User: The target is a STAS domain protein from Methanomicrobiales.

Target sequence: MSAEITIIEGTTVVTLPRRFDTDSAPAVEKDLKPVIGRHPDRLLFDFSGTDYISSAGMRVLVKTLHTMKDGGGTVVFSSLNSHVEYVFEIAGFLKIFTICKTREKALKHLKKDG

Starting nanobody, numbered sequentially: QVQLQESGGGLVQAGGSLRLSCAASGNDFEDNINGWYRQAPGKEREFVASILDEKGHLYADSVKGRFTISRDNAKNTVYLQMNSLKPEDTAVYYCAVFPLDDPFQPGGNAYWGQGTQVTVSS

Computed backbone of the complex, before any changes:
């Protein structure tokens, strides 16, 4: 199962699959590449449907973050469950990136610098 | 069960170097996230560095350019090379392993070491 990618009020919203792991990560990355290659200003990773992430999923996120940084874009994460949050904690994401409780709060955060 | 043992801590003069090691035992997992954290007296634990693979390294801003995390999968060991040490780096350093393919902890938890003291004198 791959990601769902849409645009909401100028923000690219990527809704990740239930398991973001070795099986799904290649398809997610394939779908992301053309989107992030256009250098969107604002990107949201929505984890509301995601129960699990593996190192394969984390690698796709890190690669995407590097591409977004190179283009000057901003990345935010939303709706982490306790498993994904703990993975993010160990990987250092909680200290480095903005994490919002909900998609709505993340969208507001990304729009506030008008 | 994964057991972690940190080593390589000690007393060092400011400007000096130390290499911390974190050896894992009882771990046959191929899909791990490894991290280093530290806690100074009276402070909360803080993130230092993490490694996913050869290209997936993250560092706290306070240690970028001075510390390097690495992993030797054959030895089940993670290292933290700490250069240009400062008195503010003084802390107990903890390693953590998050085995993402652990059949004994489905849903995932990290294992933590007991810590190794690093003291940097001026």
């Amino acid at each position: 199962m791959s990601a769902e990618i849409t645009i909401i009020e100028g923000t690219t919203v990527v809704t990740l699959p239930r398991r973001f792991d070795t099986d799904s990560a290649p398809a997610v990355e394939k779908d992301l590449k053309p989107v992030i290659g256009r250098h969107p200003d604002r990107l949201l990773f929505d984890f509301s449907g995601t129960d699990y992430i593996s190192s394969a999923g984390m690698r796709v996120l890190v690669k995407t973050l590097h591409t977004m940084k190179d283009g000057g874009g901003t990345v935010v994460f939303s709706s982490l469950n306790s498993h994904v949050e703990y993975v993010f904690e160990i990987a250092g994401f909680l200290k480095i990136f903005t994490i919002c409780k909900t998609r709505e709060k993340a969208l507001k955060h990304l729009k506030k610098d008008g | 069960q994964v057991q972690l043992q940190e080593s390589g801590g000690g007393l060092v003069q400011a400007g000096g170097s130390l290499r911390l090691s974190c050896a894992a035992s009882g771990n046959d997992f191929e899909d791990n996230i490894n991290g280093w954290y530290r806690q100074a007296p009276g402070k909360e634990r803080e993130f230092v560095a993490s490694i996913l693979d050869e290209k997936g390294h993250l560092y706290a801003d306070s240690v970028k350019g001075r510390f390097t995390i690495s992993r030797d999968n054959a030895k089940n060991t993670v290292y933290l090379q700490m250069n240009s040490l400062k008195p503010e780096d003084t802390a107990v350093y903890y390693c953590a392993v998050f085995p993402l393919d652990d059949p004994f902890q489905p849903g995932g938890n990290a294992y933590w070491g007991q810590g190794t003291q690093v003291t940097v004198s001026s």

Reply: Every structure and binding effect here is a model's prediction, with nothing measured.

User: Do the binder replacements methionine in place of Ile33, glutamate in place of Lys55 and alanine in place of Gly107 improve binding, or are they a liability?

Reply: Neither; they're predicted to be neutral. In CDR1, Met33 covers the target's Ile90 and Ala91 as isoleucine does, suggesting either hydrophobic side chain fits. Glu55 only grazes the target, and position 107 loses its backbone hydrogen bond to target His83. The starting design stays.

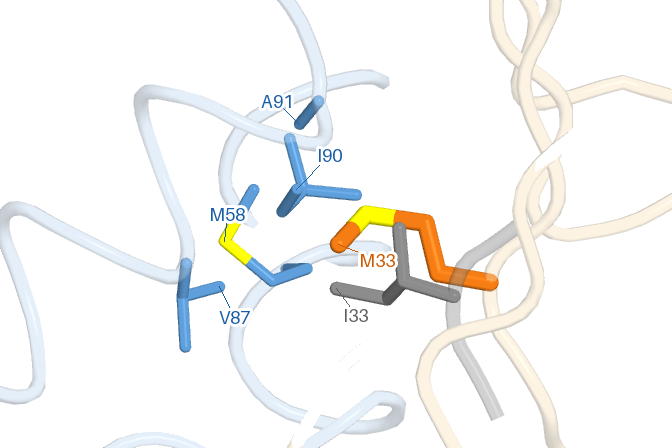
Methionine in place of Ile33 near target Ile90 and Ala91, with the old side chain gray, the new orange and target residues blue. In every panel, a dashed line is a polar contact in that particular model; a bond that most other predictions lack is treated as absent in the text.

User: How would you classify methionine in place of Leu100 with leucine in place of Asp101?

Reply: Detrimental to predicted affinity. In CDR3, Leu100 rests against the target's Ser54, Ser55 and Val87, while Asp101 skims its Tyr52. The variant has no reliable pose to explain the loss.

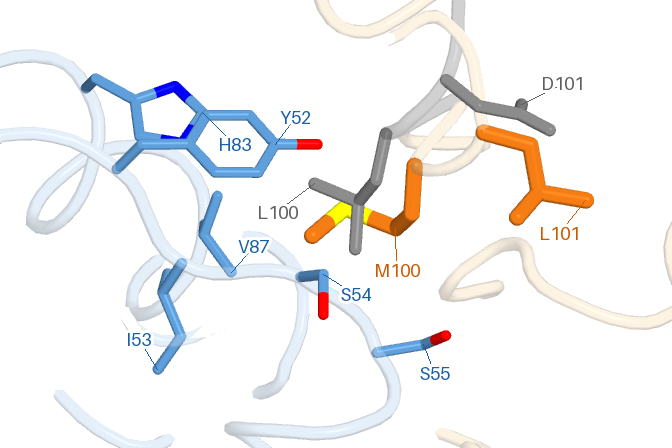
Methionine at 100 and leucine at 101, near target Tyr52, Ser55 and Val87.

User: What do asparagine in place of Asp53, glutamate in place of Asp101 and serine in place of Ala110 do?

Reply: They greatly impair predicted binding. The model can't place this variant confidently. Asparagine lacks the charge for Asp53's salt bridge to target Arg59, and serine brings polarity where Ala110 meets target Tyr86 and Ile90; either might contribute.

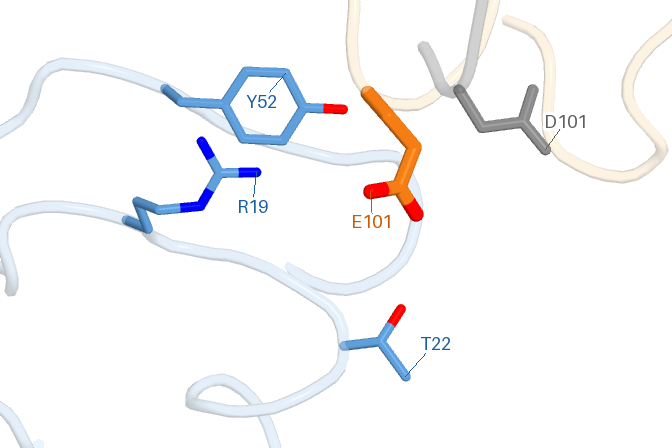
Glutamate at 101, overlaid on the earlier pose, near target Arg19, Thr22 and Tyr52.

User: Do aspartate in place of Gly56, arginine in place of Pro103 and asparagine in place of Gly108 help or hurt?

Reply: They improve predicted binding, giving the best design so far. Positions that offered little contact now reach the target: Asp56 meets its Val62, Asn108 meets its His83, and Arg103 brushes its Tyr52. Leu100's backbone hydrogen bond moves from target Tyr52 to Ser55. The broader contact may explain the gain.

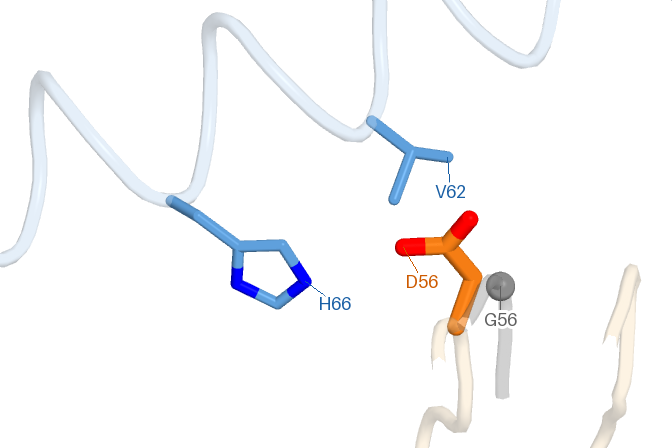
Aspartate in place of Gly56, near target Val62 and His66.

User: On that new design, classify asparagine in place of Ile33, tyrosine in place of Leu52 and phenylalanine in place of Leu58.

Reply: Strongly detrimental, the model predicts, with no dependable pose. Ile33 and Leu52 share the target's Met58, and Leu58 lies against its Phe93 and Ile96. Polar asparagine may suit this greasy surface poorly, but its effect isn't isolated.

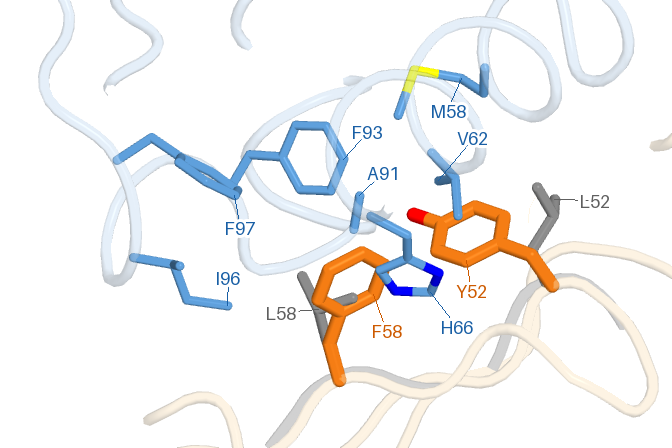
Phenylalanine at 58 and tyrosine at 52, near target Met58, Phe93 and Ile96.

User: Explain the effect of glycine in place of Leu52, glutamate in place of Asp101 and leucine in place of Asp102.

Reply: Binding is expected to suffer badly. Neither aspartate makes much contact, whereas glycine removes the side chain covering target Met58 and Arg59. Without a trustworthy pose, that explanation is tentative.

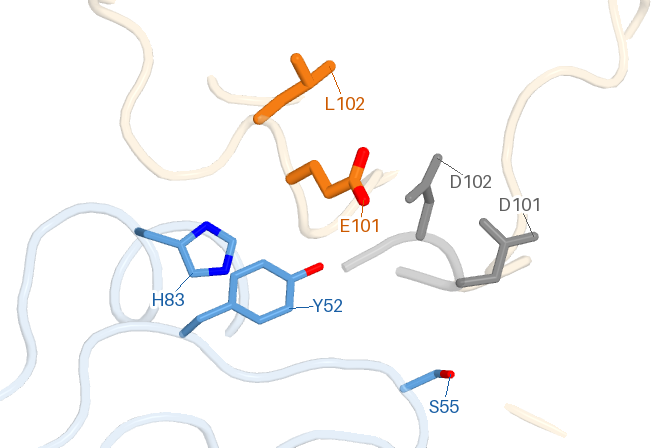
Leucine at 102 and glutamate at 101, overlaid on the earlier pose, near target Tyr52 and Ser55.

User: Are tryptophan in place of Leu52, asparagine in place of Asp101 and serine in place of Asn108 an improvement or a liability?

Reply: Neither, by prediction. Trp52 keeps target Met58 and spreads onto its Ser55, Val62 and Ala91, so a large ring fits. Losses may offset this: position 108 leaves target His83, Asp56 leaves Val62, and Leu100 leaves Ser55. The round four design stays.

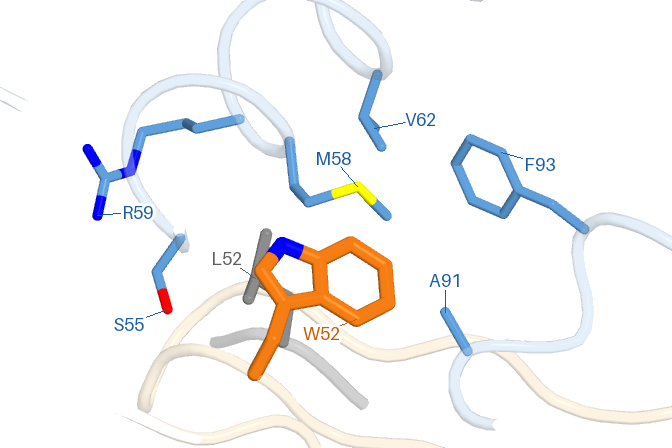
Tryptophan in place of Leu52, near target Ser55, Met58 and Val62.

User: How do glutamine in place of Leu52, asparagine in place of Asp53 and phenylalanine in place of Arg103 rate?

Reply: Highly detrimental to modelled affinity, and no convincing pose emerges. Making Leu52 polar while neutralizing Asp53 plausibly weakens CDR2's hold on the target's Met58 and Arg59.

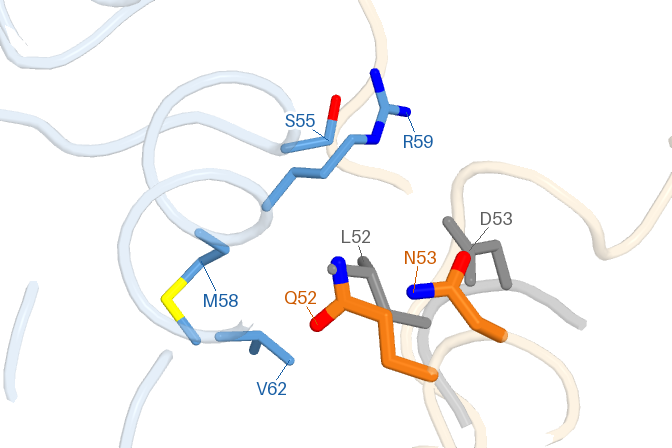
Glutamine at 52 and asparagine at 53, near target Met58 and Arg59.

User: What happens with valine in place of Leu52 and glutamine in place of Leu100?

Reply: Predicted binding is about unchanged, so neither is kept. Valine preserves hydrophobic contact with target Met58 and adds Val62. Gln100 leaves target Val87, and Asp53's salt bridge goes. New contacts, Ile33 with target Ser55 and Phe98 with target Ser54, may compensate.

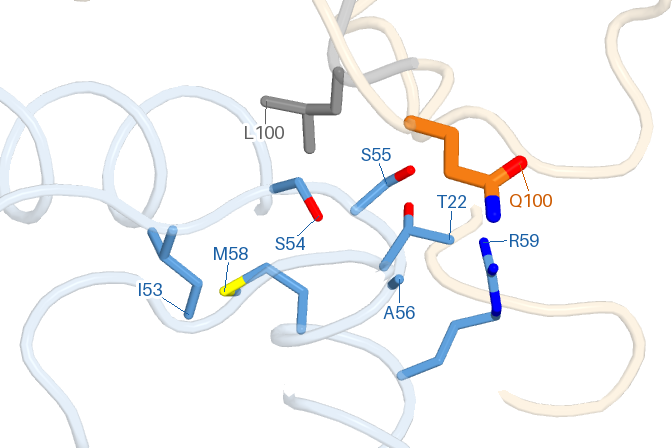
Glutamine in place of Leu100, near target Thr22, Ser54 and Ser55.

User: Do leucine in place of Ser50 and leucine in place of Arg103 help or hurt?

Reply: They're a predicted liability. Ser50 in CDR2 hydrogen-bonds to the backbone of target Ala91, which leucine's side chain cannot do. Leu50 meets target Phe93 instead, the binder shifts, and Ile33 loses target Ile90 and Ala91, suggesting crowding. Leu103 makes no lasting contact.

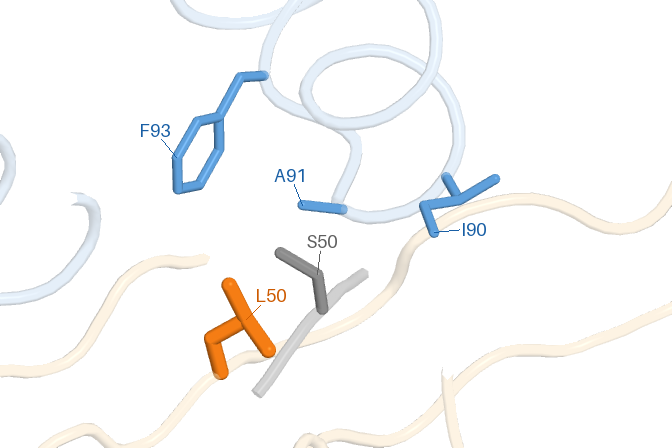
Leucine in place of Ser50, near target Ile90, Ala91 and Phe93.

User: Classify phenylalanine in place of Asp56, phenylalanine in place of Leu100 and glycine in place of Pro106.

Reply: Enhancing, in the prediction; this becomes the best design so far. Phe56 extends from target Val62 to Arg59 and Lys63, whose long side chains offer nonpolar surface. Phe100 keeps leucine's packing partners and adds target Ile53, while position 106 stays clear. The rings' wider coverage probably outweighs Trp112's lost hydrogen bond to target Tyr86.

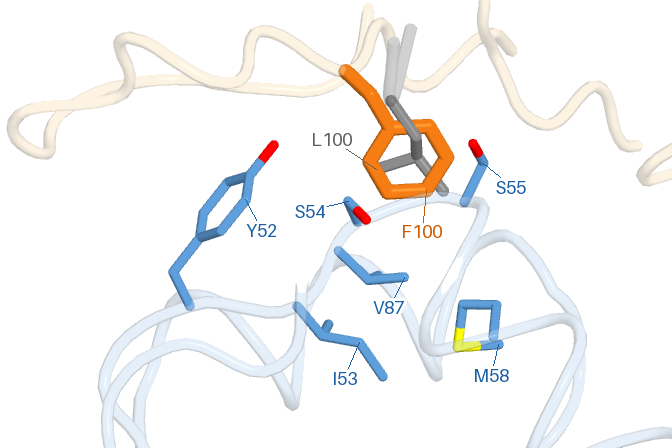
Phenylalanine in place of Leu100, near target Ile53, Ser55 and Val87.

User: From there, what do valine in place of Ile33, tryptophan in place of Asp53 and leucine in place of Phe98 do?

Reply: They leave computed binding about level and aren't kept. The smaller Val33 and Leu98 still cover target Ile90 but lose its Met58 and His83, respectively. Trp53 trades the salt bridge for packing on target Ser55, Met58, Arg59 and Val62. Binder Asp31 now pairs with that arginine, perhaps compensating.

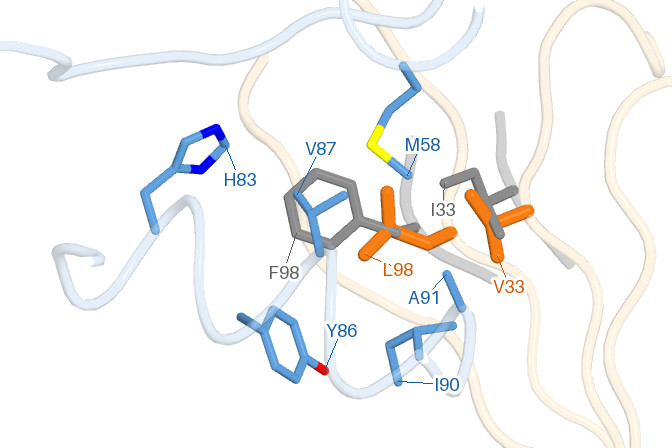
Leucine at 98 and valine at 33, near target Tyr86, Ile90 and Ala91.

User: Do glutamate in place of Lys55 and phenylalanine in place of Leu58 improve binding or weaken it?

Reply: They improve it, the model predicts, making this the best design so far. Phe58 keeps target Phe93 and exchanges Ile96 for Val62, plausibly fitting that hydrophobic patch better. Position 55 has no persistent contact before or after, though a charge effect remains possible.

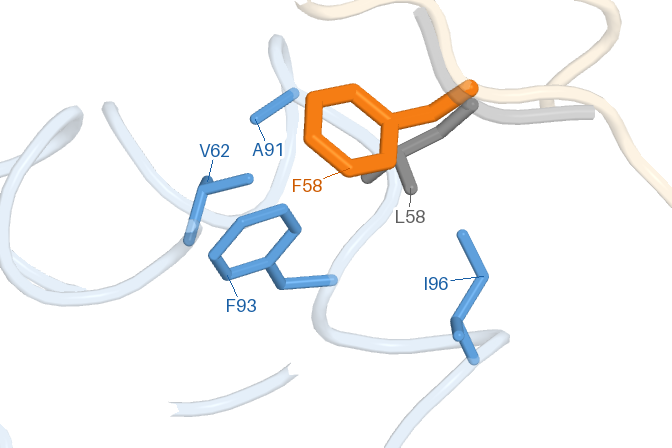
Phenylalanine in place of Leu58, near target Val62, Phe93 and Ile96.

User: With those kept, classify glycine in place of Ile33, leucine in place of Gly35 and aspartate in place of Phe104.

Reply: Severely detrimental to predicted affinity. Gly33 gives up target Ile90 and Ala91, and although Leu35 reaches Ile90, the binder shifts. Position 104 loses its backbone hydrogen bond to target Arg19. Moving bulk within CDR1 may unseat the interface.

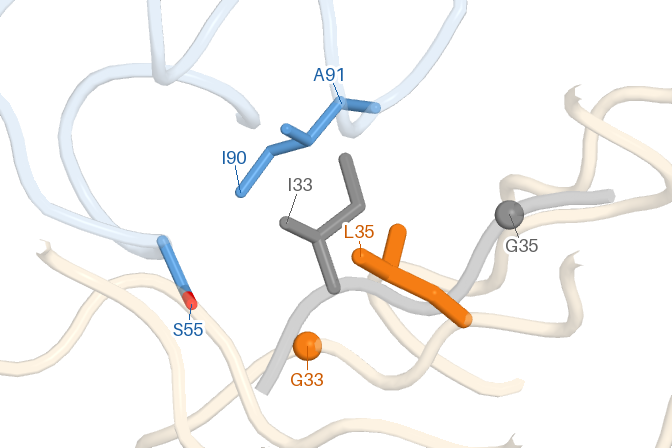
Glycine at 33 and leucine at 35, near target Ile90 and Ala91.

User: Explain what arginine in place of Ser50, leucine in place of Phe56 and isoleucine in place of Phe98 do.

Reply: They sharply impair modelled binding. Arg50 still bonds to the target's backbone, but the pose moves and framework Phe47 loses target Ala91 and Gly92, perhaps through crowding. Leu56 misses target Lys63 and His66, and Ile98 keeps only Ile90, abandoning His83, Tyr86 and Val87.

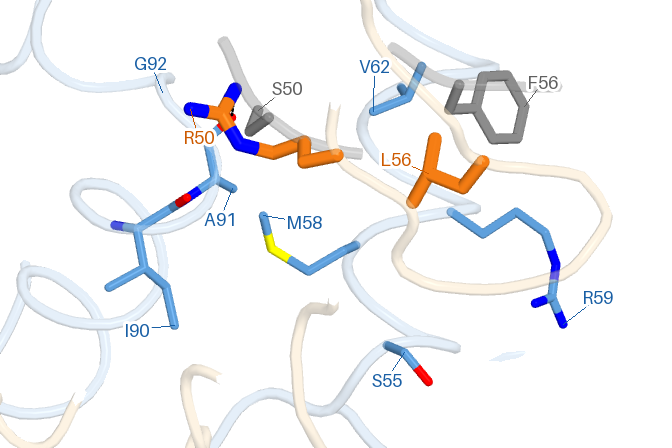
Leucine at 56 and arginine at 50, near target Arg59, Val62 and Ala91.

User: Are alanine in place of Ser50, glycine in place of Asp101 and alanine in place of Gly106 a gain or a liability?

Reply: A large predicted liability. Ala50 still touches target Ala91 but lacks the hydroxyl to bond with it. The backbone hydrogen bonds from position 101 to target Tyr52 and Asp102 to target Arg19 also vanish, suggesting a disturbed CDR3.

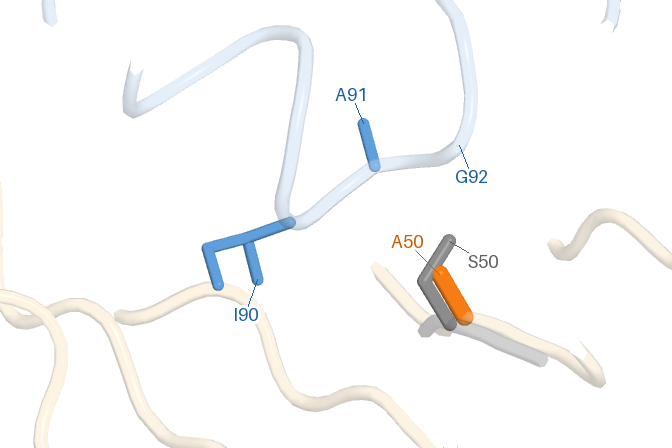
Alanine in place of Ser50, near target Ile90, Ala91 and Gly92.

User: How would you class tyrosine in place of Phe58, serine in place of Phe100 and serine in place of Asp102?

Reply: Very detrimental, by prediction. Tyr58 keeps target Phe93 but swaps Val62 for Ile96 and Phe97. Little Ser100 loses target Ile53 and Val87, and Ser102 drops aspartate's hydrogen bonds to target Thr22. CDR3's thinner contact is a likely cause.

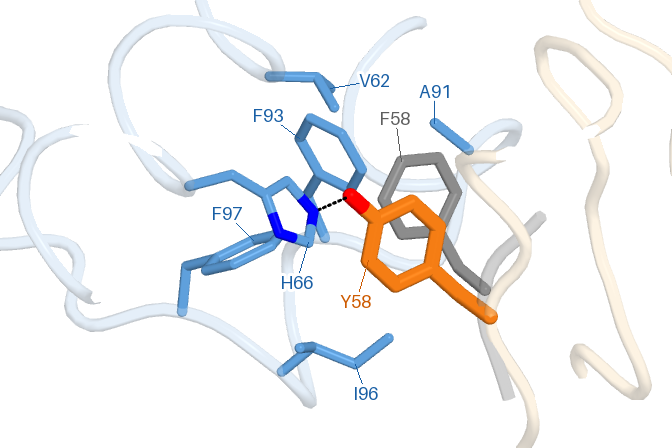
Tyrosine in place of Phe58, near target Val62, Phe93 and Phe97.

User: What do alanine in place of Ile33, arginine in place of Ser50 and glycine in place of Asp53 do?

Reply: They greatly weaken predicted binding, leaving the pose uncertain. The original residues grip target Ile90, Ala91 and Arg59, and disturbing all of these together may be too much.

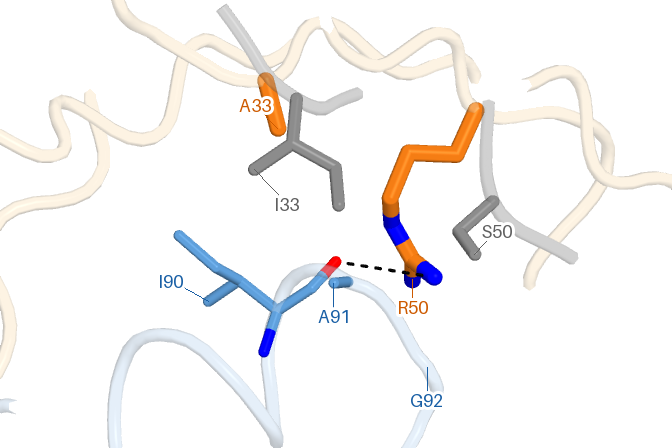
Arginine at 50 and alanine at 33, near target Ile90 and Ala91.

User: Which design is best overall?

Reply: The one from round thirteen, predicted to bind far better than the start, with moderate confidence in its interface. It carries Glu55, Phe56, Phe58, Phe100, Arg103, Gly106 and Asn108.

Final sequence: QVQLQESGGGLVQAGGSLRLSCAASGNDFEDNINGWYRQAPGKEREFVASILDEEFHFYADSVKGRFTISRDNAKNTVYLQMNSLKPEDTAVYYCAVFPFDDRFQGGNNAYWGQGTQVTVSS

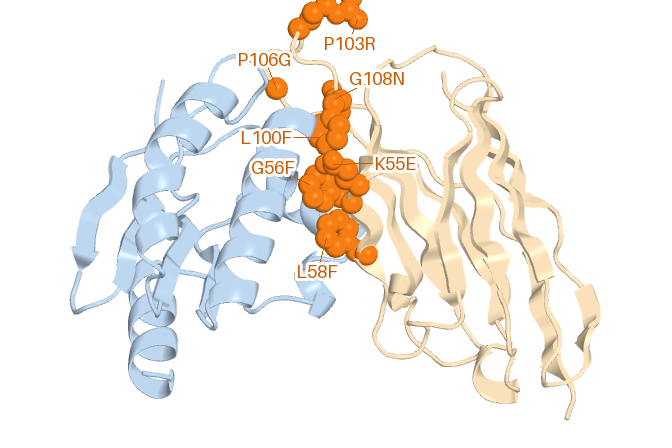
The final complex, with the target pale blue, the binder pale orange and changed side chains as orange spheres.

User: What does this target want from a binder?

Reply: The predictions favor broad hydrophobic coverage: phenylalanines at binder positions 56 and 58 around target Val62 and Phe93, and at 98 and 100 around target Val87. Position 33 suits a medium hydrophobic side chain against target Ile90 and Ala91, while 52 accepts valine, leucine or tryptophan against target Met58.

They also favor small, hydrogen-bonding Ser50 at target Ala91 and Asp102 at target Thr22. Framework Tyr37, Arg45 and Phe47, never varied, hold the target from Glu89 to Gly92. Asp53's salt bridge appears replaceable when other contacts compensate.

The changes to avoid are replacing Ser50, putting tiny or polar residues at 33, and stripping side chains from 52 or 100. Since replacements always came in groups, these single-position preferences remain inferences.